# Designing a minibinder for the stage 0 sporulation protein A homolog

The site on this Bacillota protein, the stage 0 sporulation protein A homolog, poses a problem of mixed chemistry. Acidic side chains cluster in one part, basic ones sit in others, and a loop carries a proline and a tryptophan. Any binder covering such a surface must compensate for the water it displaces from charged groups.

Target sequence: MEVIYSILFVDDEINVLNSLKRGVREESYKTFFALSGKEALEILEREEINVIITDAGMPEMNGLTLLNIVKKKYPHIVRMMLSGDSGMPQIGDSIKIGDVFKVINKPWKLEDELKVSIKEAIKYYKQQIK

Starting binder, 92 residues: QIVFKADVEKFLGSSEDDIIAVLAYYQKFLRRNLGEMPYISDEDEMLEALEKVIIERIEKLKKSGKEEDKEELKRNEILLGILRRVKELRKQ

Structure prediction before any mutation:
């Protein structure tokens, strides 16, 4: 029994998304990429996404605004945020306020930080749907 | 003070994918927070422009001589080194 999980990455910087696309190419999960919060919401309407990982600072719709919408409309999706501000060294901190599974500080090591966190998020997703 | 507060030393010897990612984030930081770069969608063009900006920042930081700029100088020197490594790897 092999379930394929789907991960949505959101960042307005194409060079970041292209680097992520290359880095996760051989992973067992399916990946989707959005350049904006609006595009992310369009993908969510037509694809079953299990984990969303969004940049915090995006124009028009920032990451927190996006994740609040996702929480309301898709409560089982595991929500993660990427922060570029090293002044926020926390999981479960005041920014979380129960709305974000994990905050990962940029820049990260793909194998040691991002991929590990994705596996944790998938595990959490499975726990929620039982 | 707005600084790119990242442990860039952990990327010494990292894969090309990790190095490209940190460089893309630094480019985004420079663009969004300091206005020192335009948006460049082509990856090779972005790397070339970023290299020039980093070199200019290193020169400015060296002339400053301020104690508070020593860590930023070190970060930019590391970032320049890994950027040049990526460019070398791509030349086959």
């Amino acid at each position: 029994m092999e379930v394929i999980y789907s991960i949505l990455f959101v960042d307005d910087e194409i060079n970041v998304l292209n680097s992520l696309k290359r880095g996760v190419r051989e992973e067992s999960y399916k990946t989707f990429f959005a350049l904006s919060g609006k595009e992310a919401l369009e993908i969510l309407e037509r694809e079953e996404i299990n984990v969303i990982i969004t940049d915090a600072g995006m124009p028009e719709m920032n990451g927190l605004t996006l994740l609040n919408i996702v929480k309301k409309k898709y409560p089982h999706i595991v929500r993660m945020m990427l922060s570029g501000d090293s002044g926020m060294p926390q999981i479960g901190d005041s920014i979380k306020i129960g709305d974000v599974f994990k905050v990962i500080n940029k820049p990260w090591k793909l194998e040691d930080e991002l991929k590990v966190s994705i596996k944790e998020a998938i595990k959490y997703y499975k726990q929620q749907i039982k | 003070q707005i600084v790119f507060k990242a442990d860039v030393e952990k990327f010494l010897g990292s894969s090309e994918d990790d190095i490209i990612a940190v460089l893309a984030y630094y480019q985004k930081f420079l663009r969004r927070n300091l206005g020192e770069m335009p948006y460049i969608s082509d990856e090779d063009e972005m790397l070339e422009a970023l290299e020039k900006v980093i070199i200019e920042r290193i020169e400015k930081l060296k002339k400053s001589g301020k104690e508070e700029d020593k860590e930023e100088l070190k970060r930019n020197e590391i970032l320049l080194g890994i950027l040049r490594r990526v460019k070398e790897l791509r030349k086959q």

All structures and outcomes here are computational predictions, untested by experiment. Each variant applies swaps to the running best binder, initially the starting design, and is compared with it.

## 1. F11Y and V22F

Swapping in F11Y and V22F leaves predicted affinity about the same. Loop residue F11 rests against target P107, W108 and K109; tyrosine packs only against P107 but hydrogen-bonds to the P107 and W108 backbones, perhaps an even trade. In helix 1, either residue 22 meets target P107. Neither swap is kept.

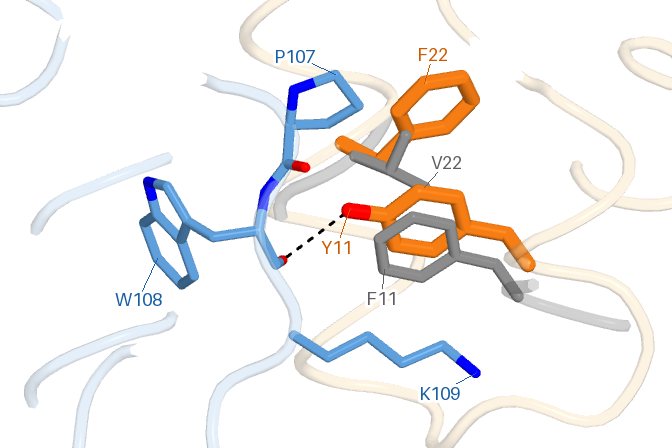
F11Y and V22F beside target P107, W108 and K109, with old side chains gray, new ones orange and target residues blue. In every panel, a dashed line is a polar contact in that particular model; the text follows the consensus of the predictions, so the two can differ.

## 2. G13N and V22T

With G13N and V22T, predicted affinity is higher, making this variant the running best. Loop position 13 has no steady contact before or after, and threonine preserves valine's packing against target P107. The benefit may be indirect: binder D18 now meets target K109, and binder Y25 hydrogen-bonds to target D11.

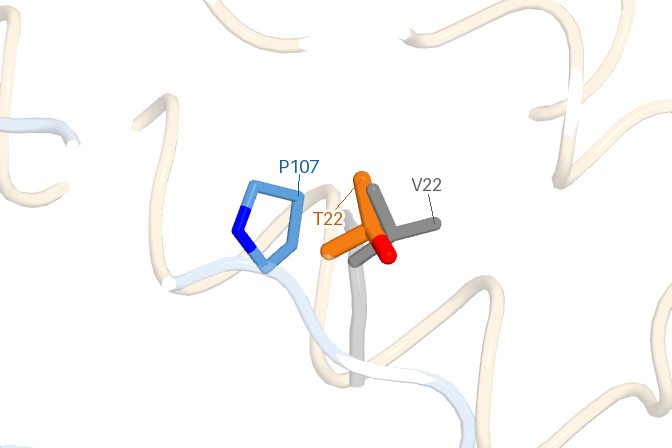
V22T beside target P107.

## 3. A24Y and N33K

The helix 1 swaps A24Y and N33K give much lower predicted affinity and are discarded. A24 sits against target N15, while N33 only grazes target S86. The variant cannot be placed reliably, possibly because tyrosine overfills the alanine's space.

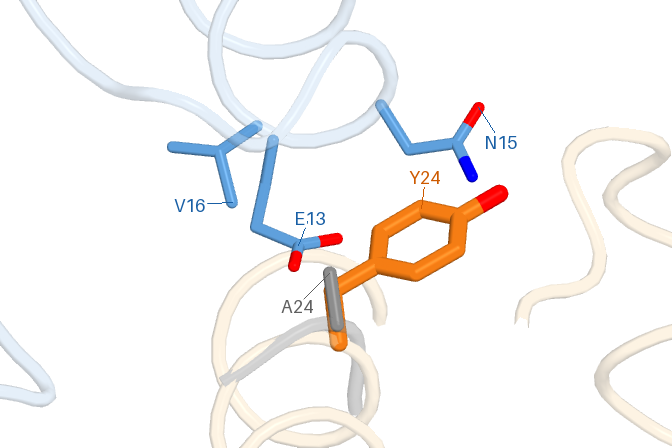
A24Y with target E13, N15 and V16.

## 4. F11V and S14G

Combining the loop swaps F11V and S14G yields higher predicted affinity, and both carry forward. Valine keeps contact with target P107 while giving up W108 and K109, so the aromatic ring appears dispensable. Position 14 still only brushes target K109, but glycine's flexibility may help binder N13 form its new hydrogen bond to that lysine.

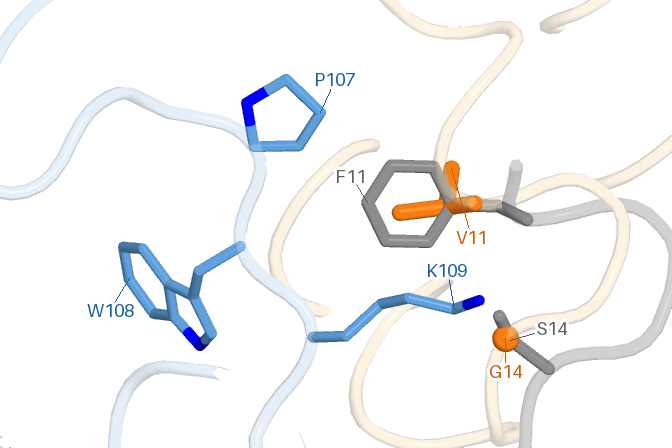
F11V and S14G near target P107, W108 and K109.

## 5. K28Y and R90L

After K28Y and R90L, predicted affinity is far lower, and both are dropped. K28, on helix 1, forms salt bridges with target D11, D12 and D55 and hydrogen-bonds to the G57 backbone. The variant has no dependable binding pose. Losing that positive charge probably outweighs any relief from removing helix 3's R90, which lies near the like-charged target R22.

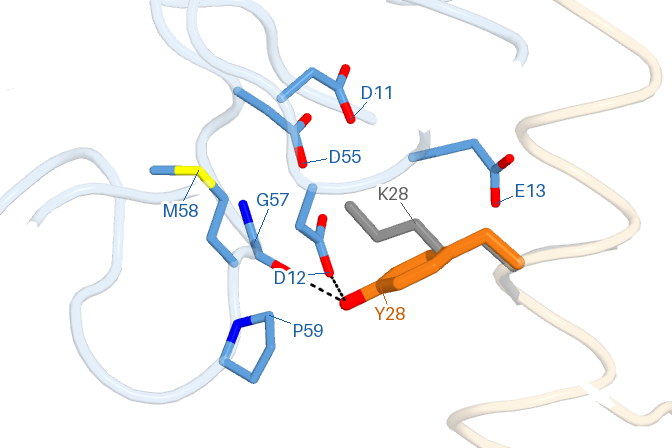
K28Y among target D11, D12, D55 and G57.

## 6. I20Q and S41Y

The variant carrying I20Q and S41Y has much lower predicted affinity and is set aside. I20, on helix 1, skims target N15, S19 and R22; loop residue S41 skims target I14 and N15. Such faint contacts do not explain why the variant's placement becomes uncertain.

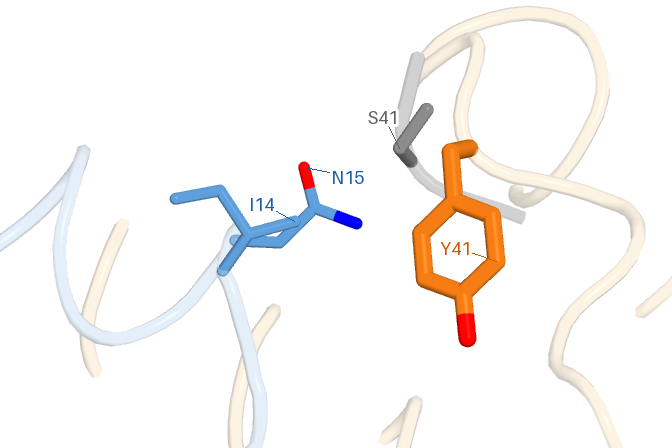
S41Y near target I14 and N15, with the variant laid onto the earlier pose.

## 7. R32Y and E43D

Pairing R32Y with E43D makes predicted affinity far lower, so the running best stands. On helix 1, R32 loses its salt bridge to target D12 and its bond to the G57 backbone; tyrosine instead packs against and hydrogen-bonds to D12. On helix 2, the shorter D43 retains the salt bridge to target R22 but loses packing against N15. Binder K10 also releases target P107. This variant alone cannot separate the swaps.

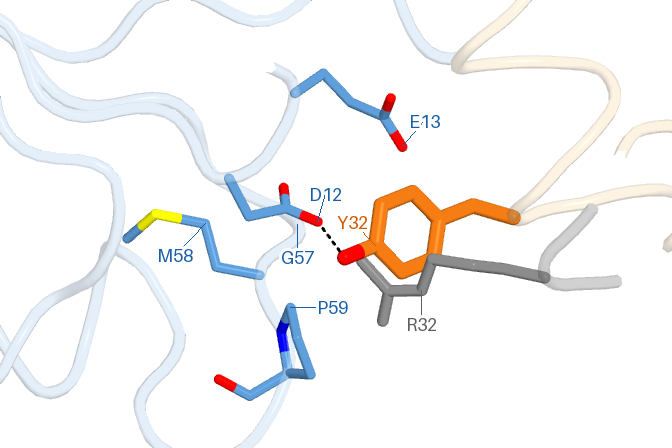
R32Y beside target D12, G57 and P59.

## 8. A21V and A24N

With A21V and A24N in helix 1, predicted affinity is lower, and neither is retained. V21 gains packing against target W108, and N24 keeps alanine's contacts with target E13 and N15. However, binder Y25 switches its hydrogen bond from target D11 to W108, and binder K28 approaches the like-charged target K106. The larger side chains may seat the helix less well.

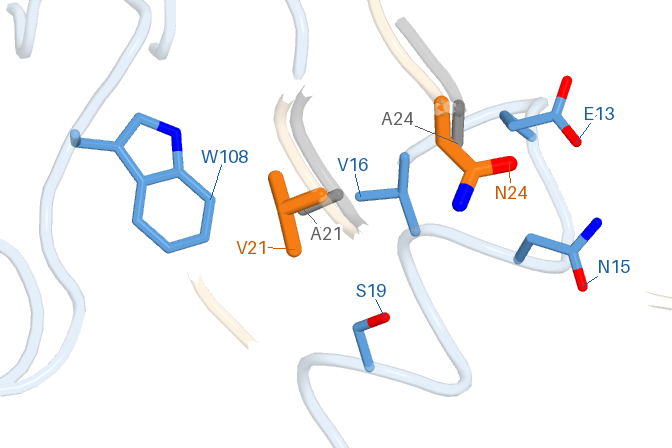
A21V and A24N with target E13, N15 and W108.

## 9. S41K and L89N

Introducing S41K and L89N brings higher predicted affinity and a new running best. K41 packs against target I14, which serine scarcely reaches. Nearby, binder Y39 gains packing against I14 and a hydrogen bond to the target D12 backbone. Position 89, on helix 3, has no steady contact, so K41 is the likelier contributor, though it is not tested alone.

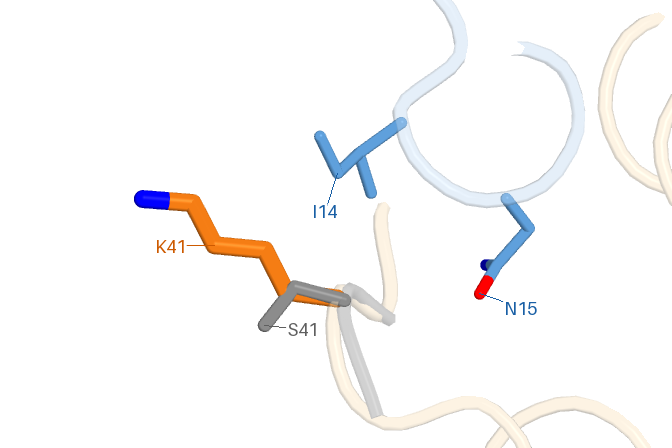
S41K beside target I14 and N15.

## 10. A6V and Y25S

A6V together with Y25S gives lower predicted affinity, and both are dropped. Loop residue V6 gains packing against target K106 and P107. On helix 1, though, Y25 lies against target D11, V16, K106 and W108 and hydrogen-bonds to D11. Serine retains only faint contact, a loss that probably outweighs valine's gain.

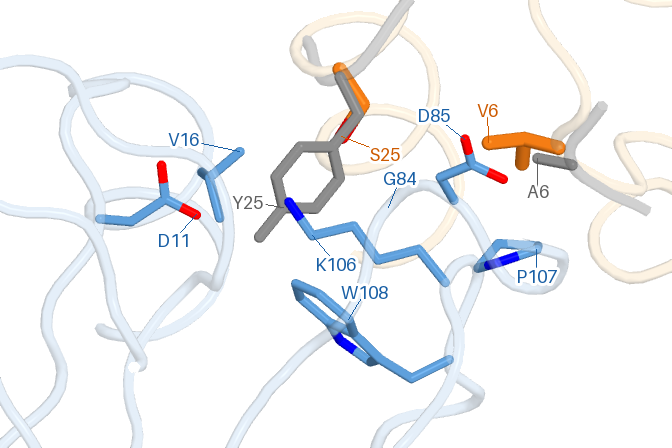
Y25S and A6V with target D11, V16, K106, P107 and W108.

## 11. R32Y and E45K

For R32Y with E45K, predicted affinity is essentially unchanged, and the running best stays. Position 32 exchanges a hydrogen bond to the target G57 backbone for one to D12, plus packing against P59, apparently a balanced exchange. Position 45, on helix 2, makes no steady contact with either charge.

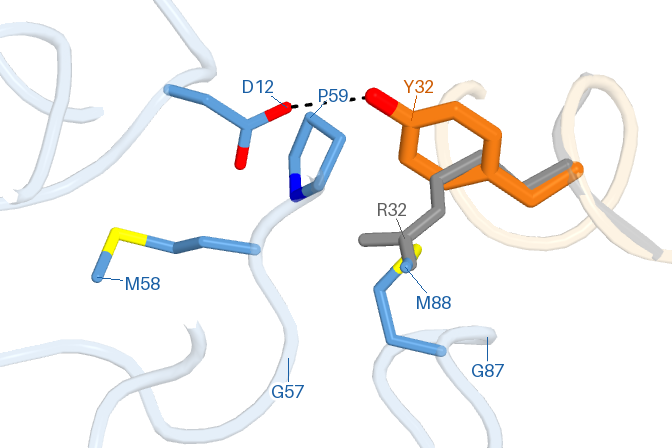
R32Y near target D12, G57 and P59.

## 12. E72D and G81S

The swaps E72D and G81S leave predicted affinity about level and are not adopted. Neither helix 3 position steadily touches the target. New contacts elsewhere, from binder K10 to target K109 and binder Q27 to target E13, bring no evident benefit.

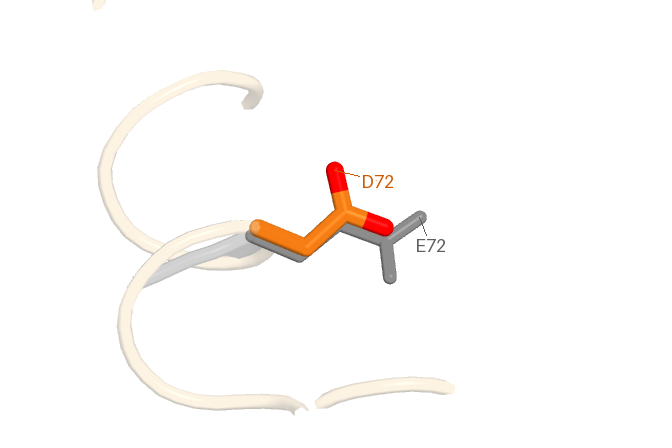
E72D, with no target residue close enough to draw.

## 13. R32Y and K87I

With R32Y and K87I, predicted affinity holds roughly steady, and neither is kept. Y32 again trades target G57 for D12 and P59, while position 87, on helix 3, has no steady contact. This repeated tolerance of R32Y casts suspicion on E43D in variant 7, although R32 there also has a salt bridge to lose.

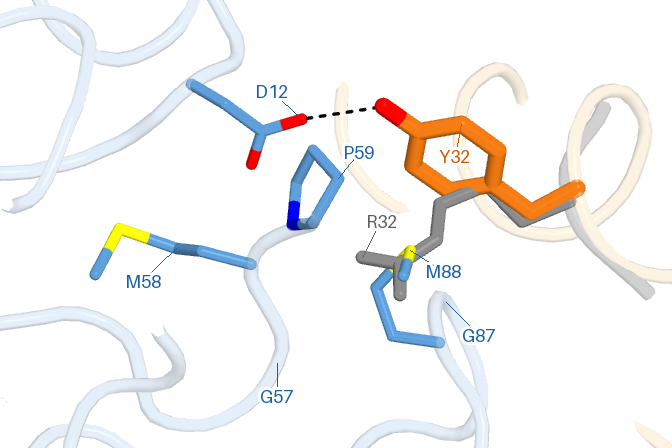
R32Y with target D12, G57 and P59.

## 14. K10A and Q27R

Under K10A and Q27R, predicted affinity is much lower, and the pair is discarded. Loop residue K10 packs against target P107, hydrogen-bonds to its backbone and forms a salt bridge with E113. Alanine loses all of this, and binder N13 releases target K109. A new salt bridge from helix 1's R27 to target E13 apparently cannot compensate.

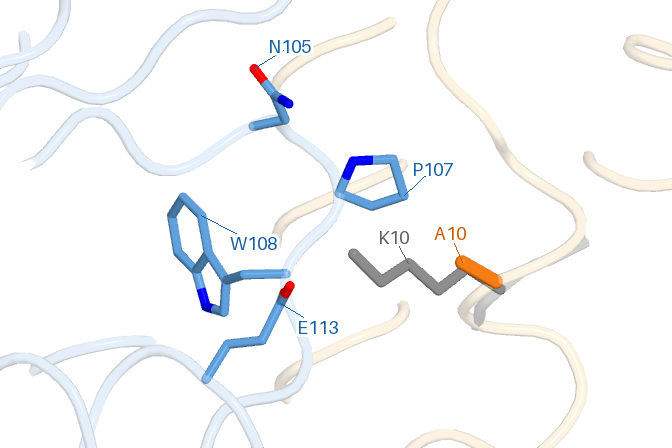
K10A beside target P107, W108 and E113.

## 15. K41P and K60R

K41P and K60R result in far lower predicted affinity and are not carried forward. Proline gives up lysine's packing against target I14, while position 60, on helix 2, has no steady contact. Binder V11 and N13 also lose target P107 and K109, respectively, suggesting that proline's constrained backbone disturbs the wider fit.

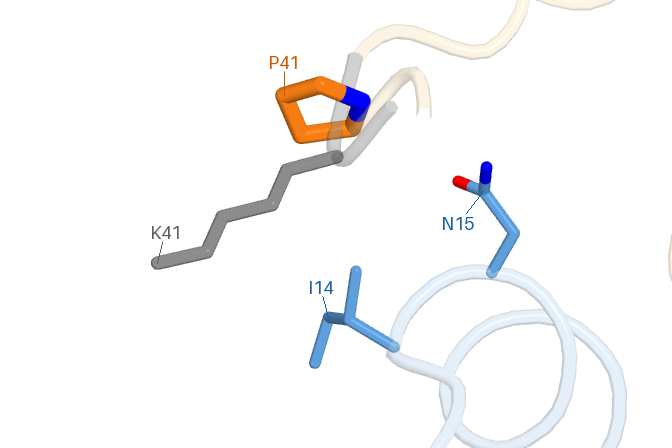
K41P beside target I14 and N15.

## 16. D17M and E43M

With D17M and E43M, predicted affinity is far lower, leaving the running best in place. D17 and E43 form salt bridges to target R22 from helices 1 and 2, and pack against target S19 and N15, respectively. No reliable pose emerges for the variant, plausibly because neutral methionines leave the arginine without its charge partners.

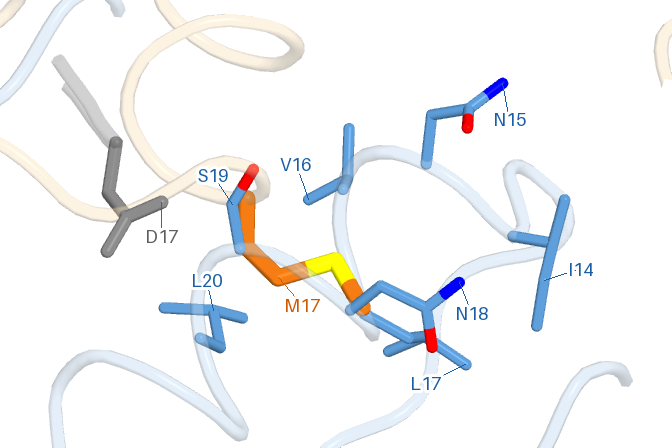
D17M near target N15, N18 and S19, with the variant laid onto the earlier pose.

## 17. K10I and N13E

The loop swaps K10I and N13E give much lower predicted affinity and are dropped. K10's links to target P107 and E113 vanish, as does N13's hydrogen bond to target K109. Neither replacement finds a steady partner, and the binder shifts, suggesting that this loop helps to position it.

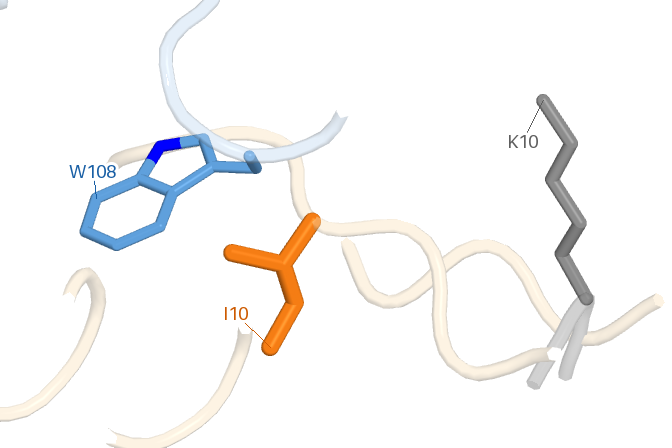
K10I near target W108, with the old binder laid onto the new pose.

## What this target wants from a binder

The best design is variant 9, carrying F11V, G13N, S14G, V22T, S41K and L89N. Its predicted affinity is far higher than the starting design's, and its interface is modelled with confidence.

Final sequence: QIVFKADVEKVLNGSEDDIIATLAYYQKFLRRNLGEMPYIKDEDEMLEALEKVIIERIEKLKKSGKEEDKEELKRNEILLGILRRVKENRKQ

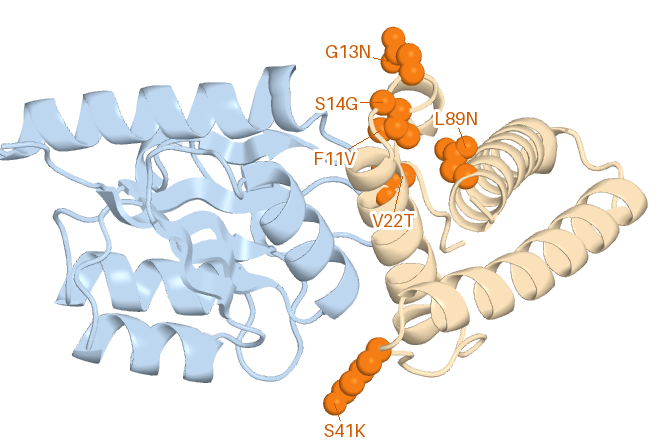
The final complex, with the target pale blue, the binder pale orange and side chains that differ from the start as orange spheres.

Because swaps come in pairs, individual roles remain inferences. The predictions favor matched charges: binder K28 in the target's D11, D12 and D55 cluster, binder D17 and E43 around target R22, and binder K10 reaching target E113.

Around these, they favor binder Y25, with its ring and hydroxyl, modest side chains at binder 11 and 22 against target P107, a neutral hydrogen-bonding residue at binder 13 for target K109, and lysine's long chain at binder 41 against target I14. Binder position 32 can accept arginine or tyrosine.

The predictions argue against neutralizing the matched charges, enlarging binder A21 and A24, shortening Y25 or E43, and placing tyrosine or proline at binder position 41.